# Swapping side chains on a minibinder for a Spartinivicinus DUF393 protein

The target is a DUF393 domain-containing protein from Spartinivicinus, and the sequence used here may be a single domain of it. The site is helical and largely nonpolar, with aromatic and aliphatic side chains alongside a few polar ones.

Target sequence: MDKIIIYYDAVCPSCQRDQQWFNHVIDKNKIEWCDINENKEALLKAGINPKEALTSLHIQLADGAIVNDIDAYIALLKLSPWLRVIAWVMNFKMIKHYLHIIYQKSVHERLKKSNRLP

The binder has 74 residues and meets the site with two helices.

Starting binder sequence: NPEEEELEKLLRALLFELPRRFFRFLAKVVIAVEAIEEGDEEAEEEAIEAAQRALDLFFDAMSDVADVRRRRRQ

The predicted pose of the binder on its target:
Amino acid sequence: MDKIIIYYDAVCPSCQRDQQWFNHVIDKNKIEWCDINENKEALLKAGINPKEALTSLHIQLADGAIVNDIDAYIALLKLSPWLRVIAWVMNFKMIKHYLHIIYQKSVHERLKKSNRLP
Amino acid sequence: NPEEEELEKLLRALLFELPRRFFRFLAKVVIAVEAIEEGDEEAEEEAIEAAQRALDLFFDAMSDVADVRRRRRQ
Repeated sequence: MDKIIIYYDAVCPSCQRDQQWFNHVIDKNKIEWCDINENKEALLKAGINPKEALTSLHIQLADGAIVNDIDAYIALLKLSPWLRVIAWVMNFKMIKHYLHIIYQKSVHERLKKSNRLP
Repeated sequence: NPEEEELEKLLRALLFELPRRFFRFLAKVVIAVEAIEEGDEEAEEEAIEAAQRALDLFFDAMSDVADVRRRRRQ
């Protein structure tokens, strides 16, 4: 396995925009997208709780490790040399903590408005 | 090559813009987190929207970098 697998919510419009953006800025040969709504068997094989896959981005690294939330975004940004510095800044404990808070609030409100809170 | 020179100038300008927009986004994140912790729902909503707009501007700059790199025939 030499690609990162991104488990994303293809029903969510903002997640679709994120996908388009990542496809634009990261080498497509390094990533593979997996819709969590159509591939529950794949989620279970990876050990990912389907409810948790709705509340944060999950990715599987080339070595099989599962990473989620802000750590998933950091790992994806590291795939581009131009974005590695940004990923390094995001990885500082306080910055990551603040990013996590706003990220979880934004996801919660999005799911609440679409009546998809797990 | 005038086309290559123009693309090089654009890339250099974008490299200055990336850190500026990223740190503006982080500043908005701090404001939003403070509003969330204070429980001020109106300030929270406004601050989250401001952070989203700042993030969108940062994403635009990163997309422009990717476009310039593609036009230079990587």

Every structure here is computed, and every statement about binding comes from a prediction for the interface, not from a measurement. Each variant is built on the current lead, initially the starting binder, and compared with it. All swaps are in the binder, and they are carried forward only when their variant becomes the lead.

## L15M + S63V

What do methionine at 15 and valine at 63 do? The pair is predicted to stabilize the complex and becomes the current lead.

On helix 2, S63 donates or accepts a hydrogen bond with target W21, whereas V63 rests against both W21 and the target's H24. Position 15, on helix 1, makes no lasting contact with either side chain. Nonpolar contact with the two rings plausibly outweighs the lost hydrogen bond, though the swaps are not tested separately.

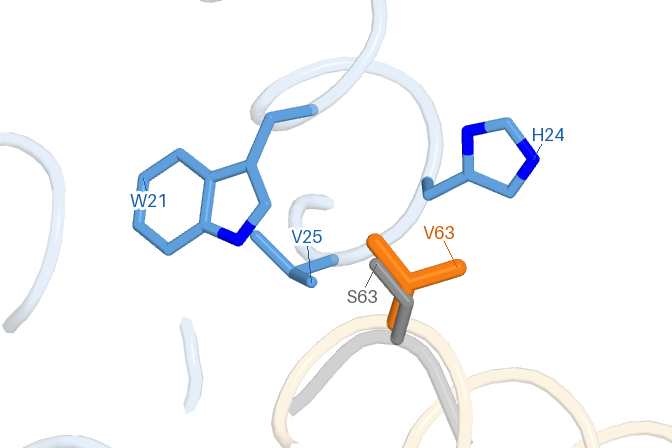
S63V beside target W21, H24 and V25, with the old side chain in gray, the new one in orange and target residues in blue. Here and below, any dashes link polar atoms that lie close in one sampled model; the text follows the consensus of the predictions, so the two can differ.

## I48D

How does aspartate fare at 48? This variant is predicted to bind far more weakly.

I48, on helix 2, lies against target I102 and K105, and aspartate only grazes them. A nearby lysine might seem a good partner for an acid, but no salt bridge appears. The position probably needs nonpolar bulk.

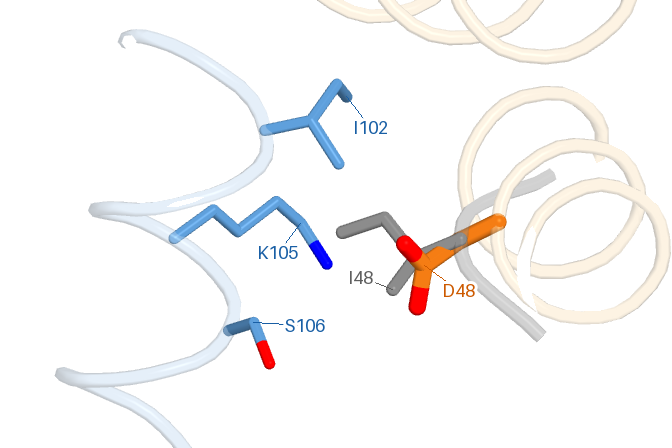
I48D with target I102, K105 and S106.

## L26M + R70K

What follows from methionine at 26 and lysine at 70? Together they are predicted to destabilize the complex.

M26, on helix 1, settles against target I95 and L99, which leucine only brushes, but binder V29 loses its contact with L99. On helix 2, K70 gives up arginine's faint touch on target H24. Methionine may simply displace a neighbor, although either swap could be responsible.

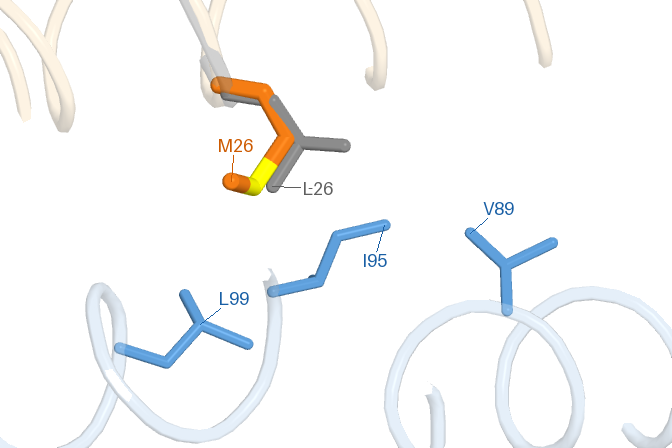
L26M with target V89, I95 and L99.

## E38K + Q52E

Do the charge changes E38K and Q52E matter? Predicted binding stays about the same, so the current lead stands.

Position 38, on helix 1, stays clear of the target. On helix 2, E52 just reaches target S106, where glutamine has no lasting contact. Neither charge finds a firm partner, which may explain the indifference.

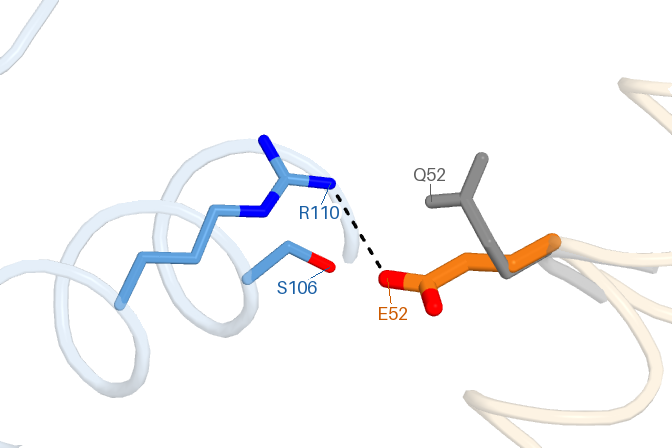
Q52E near target S106 and R110.

## V63Q

What happens with glutamine at 63? The binder is predicted to hold the target more weakly.

Q63 keeps the contact with target H24 but loses W21, and a hydrogen bond from binder D67 to H24 does not make up the difference. This single swap suggests that valine's compact, nonpolar fit against W21 is useful.

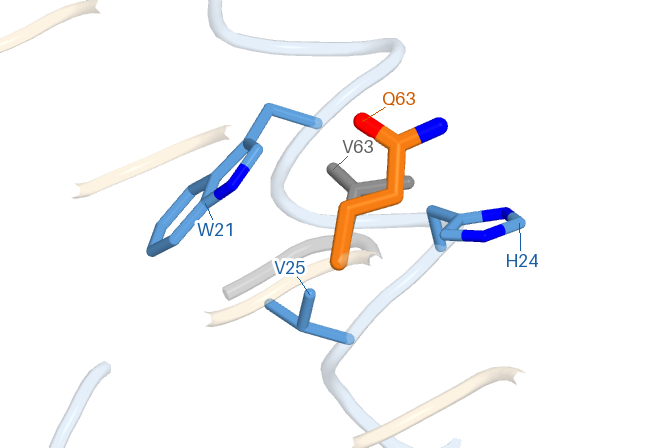
V63Q with target W21, H24 and V25.

## F22L + I48V

How do leucine at 22 and valine at 48 perform? They are predicted to destabilize the complex severely.

F22, on helix 1, spans target I86, V89 and M90, and leucine holds none of them. V48 lets go of target I102 and K105 and merely skims S106. Both replacements are nonpolar, so the likely problem is lost reach, with the share of each unknown.

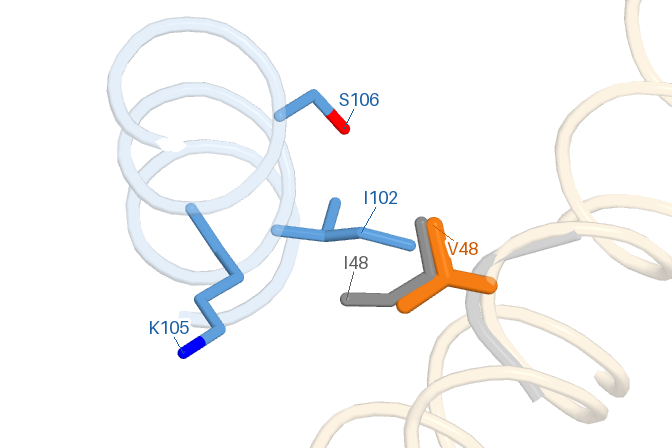
I48V with target I102, K105 and S106.

## V33E

What does glutamate do at 33? The prediction is for much weaker binding.

V33, on helix 1, sits against target Y98 and I101. With glutamate, the binder cannot be placed reliably, so there are no new contacts to read. Burying a charge against this nonpolar patch is probably costly.

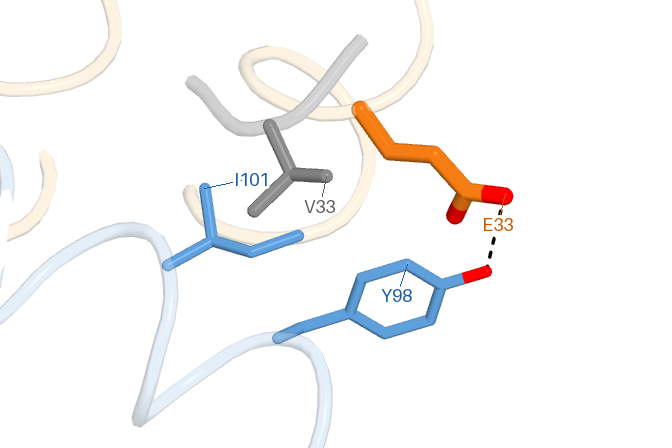
V33E with target Y98 and I101.

## V29L + A32P

What comes of leucine at 29 with proline at 32? A large destabilization of the complex is predicted.

In the current lead, V29 nestles among target Y98, L99 and I102, and A32 meets I102. The variant has no trustworthy bound arrangement. Proline lacks the backbone NH needed for helical hydrogen bonding and may distort helix 1, while leucine may crowd a snug space.

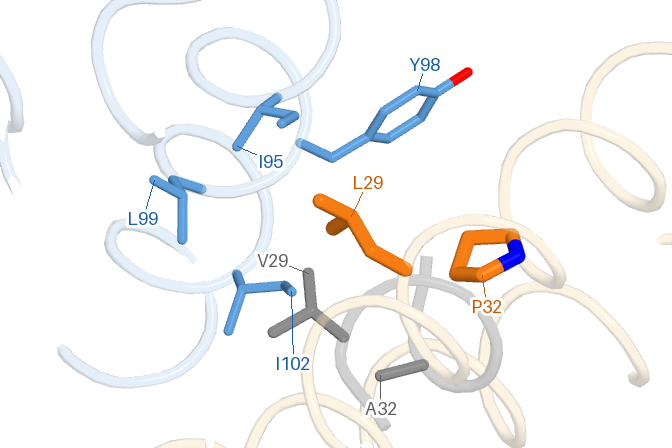
V29L + A32P with target I95, Y98, L99 and I102.

## M62R + V65W

How does the binder respond to M62R and V65W? It is predicted to bind far more weakly.

M62, on helix 2, touches target W21 and L83, and arginine keeps neither. W65 extends valine's contact with target W82 to H24 and V25, but the binder sits differently and helix 1 loses contacts. A charge in a nonpolar spot, an oversized ring, or both may force the move.

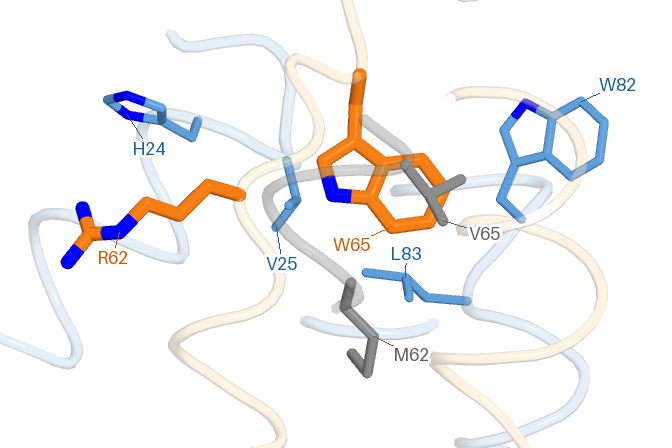
M62R + V65W with target H24, V25, W82 and L83, the old binder overlaid on the new pose.

## A54E + V63N

What is the effect of glutamate at 54 and asparagine at 63? The combination is predicted to destabilize the complex greatly.

N63 touches target H24 and makes a backbone hydrogen bond with it but, like glutamine, abandons W21. Position 54, on helix 2, has no lasting target contact before or after. Losing W21 probably contributes, but the contacts do not explain the size of the drop.

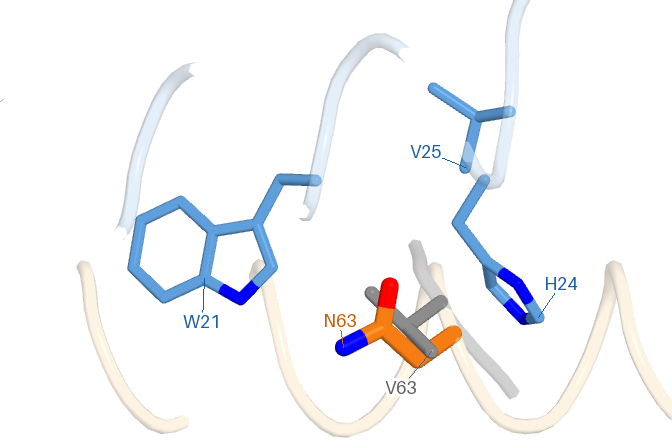
V63N with target W21, H24 and V25.

## F25I

How does isoleucine compare with phenylalanine at 25? Binding is predicted to be much weaker.

F25, on helix 1, reaches target L99, and isoleucine does not. Binder I36 and I48 also lose their contacts with target I101 and I102, respectively. Since this swap comes alone, the ring's length and shape appear to matter beyond simple hydrophobicity.

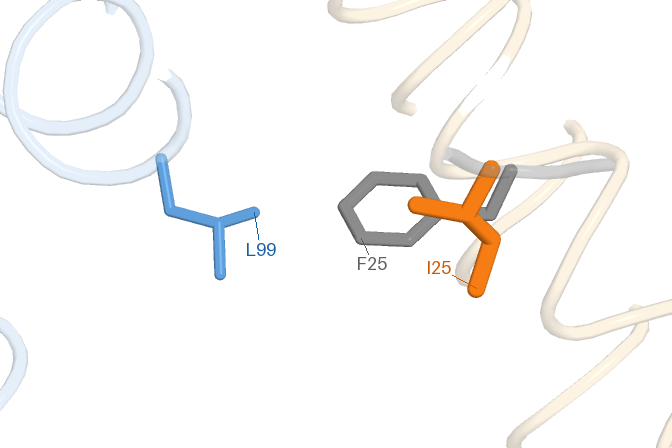
F25I with target L99.

## A32V + F59V

What do valines at 32 and 59 bring? They are predicted to destabilize the complex sharply, and no dependable binding mode emerges.

In the current lead, A32 adjoins target I102, and F59, on helix 2, leans on target W21. Valine may be too large for the first spot, too small for the second, or both.

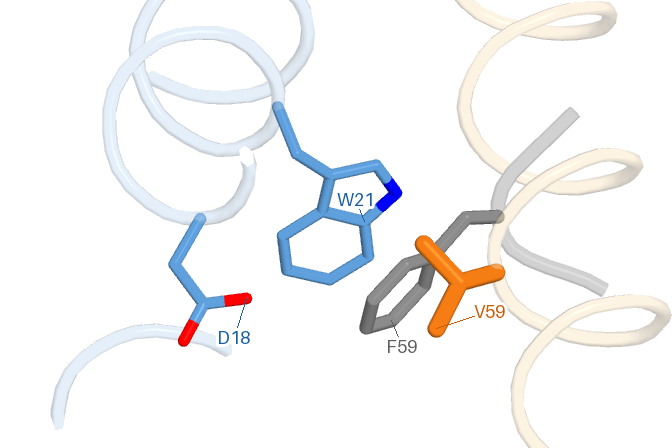
F59V with target D18 and W21.

## F25S + M62Y

Where do serine at 25 and tyrosine at 62 leave the binder? It is predicted to bind far more weakly, with its placement uncertain.

Serine removes the ring that meets target L99, and tyrosine puts a rigid, polar-tipped ring where methionine meets target W21 and L83. Given F25I, the missing phenylalanine could be enough, so little can be concluded about tyrosine.

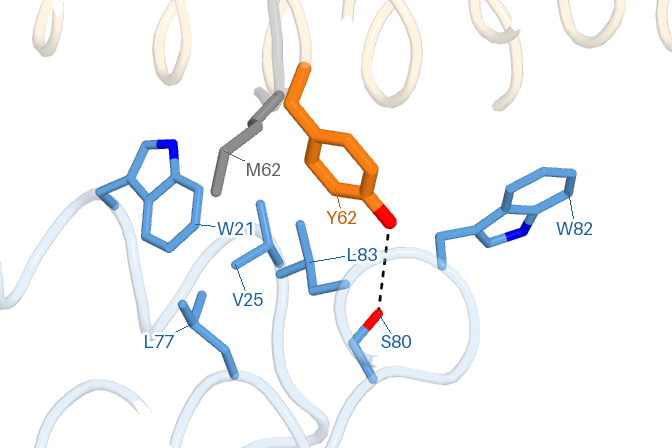
M62Y with target W21, V25, L77, S80, W82 and L83.

## V30F + Q52H

What changes with phenylalanine at 30 and histidine at 52? This variant is predicted to bind more tightly and takes over as the current lead.

F30, on helix 1, keeps valine's contact with target Y98 while offering a broader, aromatic surface. H52 forms a hydrogen bond to target S106 that glutamine lacks. Nearby, binder V33 moves from target I101 to I102, and binder I48 loses I102. The ring contact and the hydrogen bond could each help, and neither is isolated.

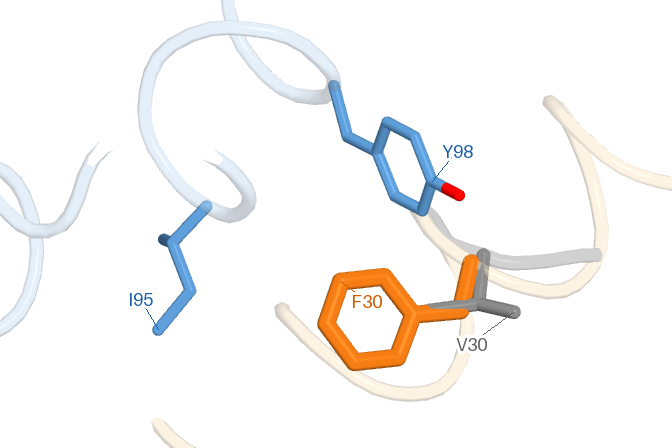
V30F with target I95 and Y98.

## V65I + R70K

How do isoleucine at 65 and lysine at 70 compare with the current lead? The predicted stability is essentially unchanged, and neither swap is kept.

I65 meets target W82 just as valine does. K70 loses arginine's hydrogen bond to the backbone of target H24. Unless the effects cancel, that bond is worth little, which points tentatively to L26M as the cost in L26M + R70K.

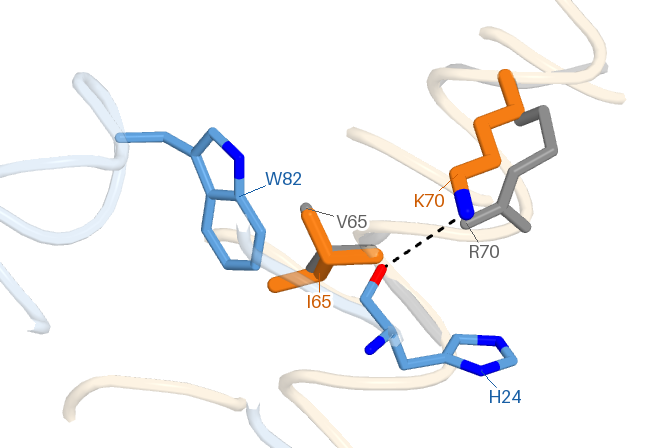
V65I + R70K with target H24 and W82.

## M62W + D67Q

What results from tryptophan at 62 and glutamine at 67? The pair is predicted to destabilize the complex.

W62 adds target W21 to methionine's present partners, V25, W82 and L83. However, binder L18 and V65 lose target W82, and binder A66 loses V25. Q67, on helix 2, drops aspartate's marginal contact with target H24. The large ring may gain its contacts at its neighbors' expense.

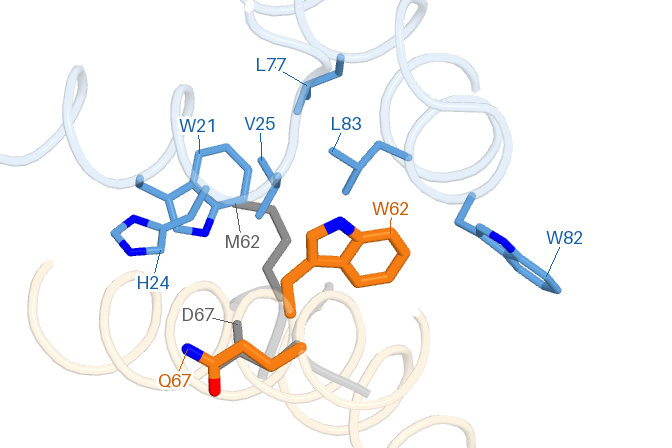
M62W + D67Q with target W21, H24, V25, L77, W82 and L83.

## F25Y + M62L

How do the conservative swaps F25Y and M62L turn out? The variant is predicted to bind more weakly.

Y25 still reaches target L99, and L62 retains target W82 and L83 but not V25. Contacts along helix 1 reshuffle, with binder F22 losing target M90. Tyrosine's hydroxyl or leucine's branching may spoil the fit, but the contacts do not say which.

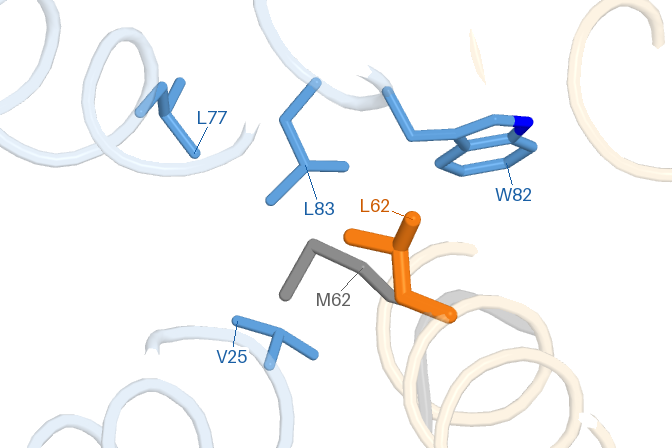
M62L with target V25, L77, W82 and L83.

## P19F

What does phenylalanine do in place of proline at 19? The swap is predicted to stabilize the complex, and this variant becomes the current lead.

P19, on helix 1, has no lasting target contact, whereas F19 covers target V85 and I86. Binder M62 loses target V25, evidently a tolerable price. The benefit probably comes from burying more nonpolar surface, and removing a proline may also steady the helix.

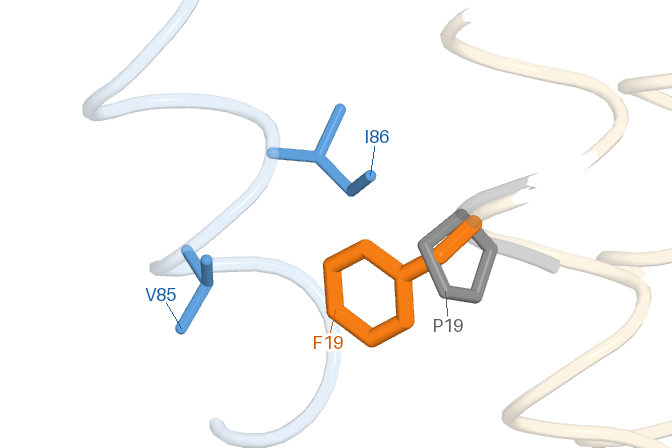
P19F with target V85 and I86.

## F30W + I36E

What happens with tryptophan at 30 and glutamate at 36? Much weaker binding is predicted.

W30 loses phenylalanine's contact with target Y98. E36, on helix 1, forms no salt bridge with isoleucine's partner, target K105, and only brushes Y98. The binder settles into a different position, with its F19 and F23 leaving target V85 and V89, respectively. Excess bulk, the new charge, or both may be responsible.

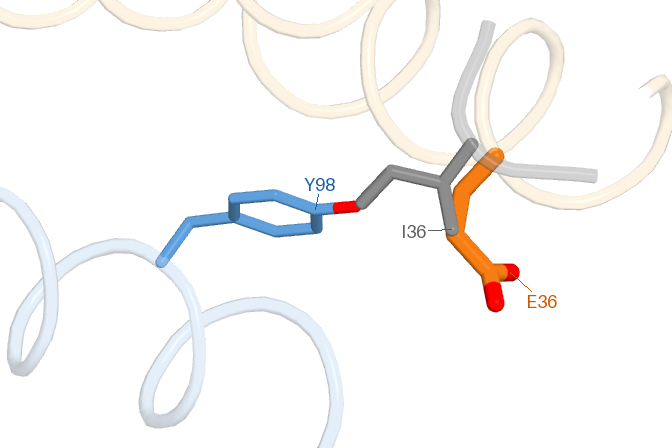
I36E with target Y98, the old binder overlaid on the new pose.

## What this target wants from a binder

The best design overall carries L15M + P19F + V30F + Q52H + S63V. It is predicted to bind far more tightly than the starting binder, with a confidently modelled interface.

Final binder sequence: NPEEEELEKLLRALMFELFRRFFRFLAKVFIAVEAIEEGDEEAEEEAIEAAHRALDLFFDAMVDVADVRRRRRQ

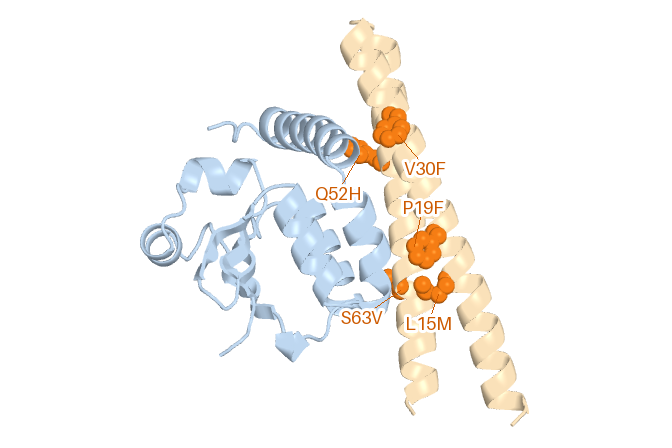
The whole final complex, with the target in pale blue, the binder in pale orange and side chains that differ from the start as orange spheres.

On helix 1, the predictions favor a run of phenylalanines: F19 and F22 over the target's V85, I86, V89 and M90 patch, F25 at target L99, and F30 at target Y98. Between and beyond them, they favor keeping compact V29, A32 and V33 against the target's Y98 to I102 stretch, and I36 beside target K105.

On helix 2, they favor F59 at target W21, flexible M62 at L83, nonpolar V63 by H24, and valine or isoleucine at 65 against W82. Isoleucine remains the preferred residue at 48, although it has no firm target contact in the final model. Polar contacts sit at the edges, where binder E44 pairs with target K105 and binder H52 with target S106. The evidence is clearest at 19, 25, 33, 48 and 63, where swaps are tested alone.

The predictions argue against acids at 33 and 48, amides at 63 and shrinking the interface phenylalanines. Less certainly, they disfavor proline at 32, a charge at 36 or 62, and tryptophan at 30, 62 or 65. Above all, they favor nonpolar side chains sized to cover the target without displacing their neighbors.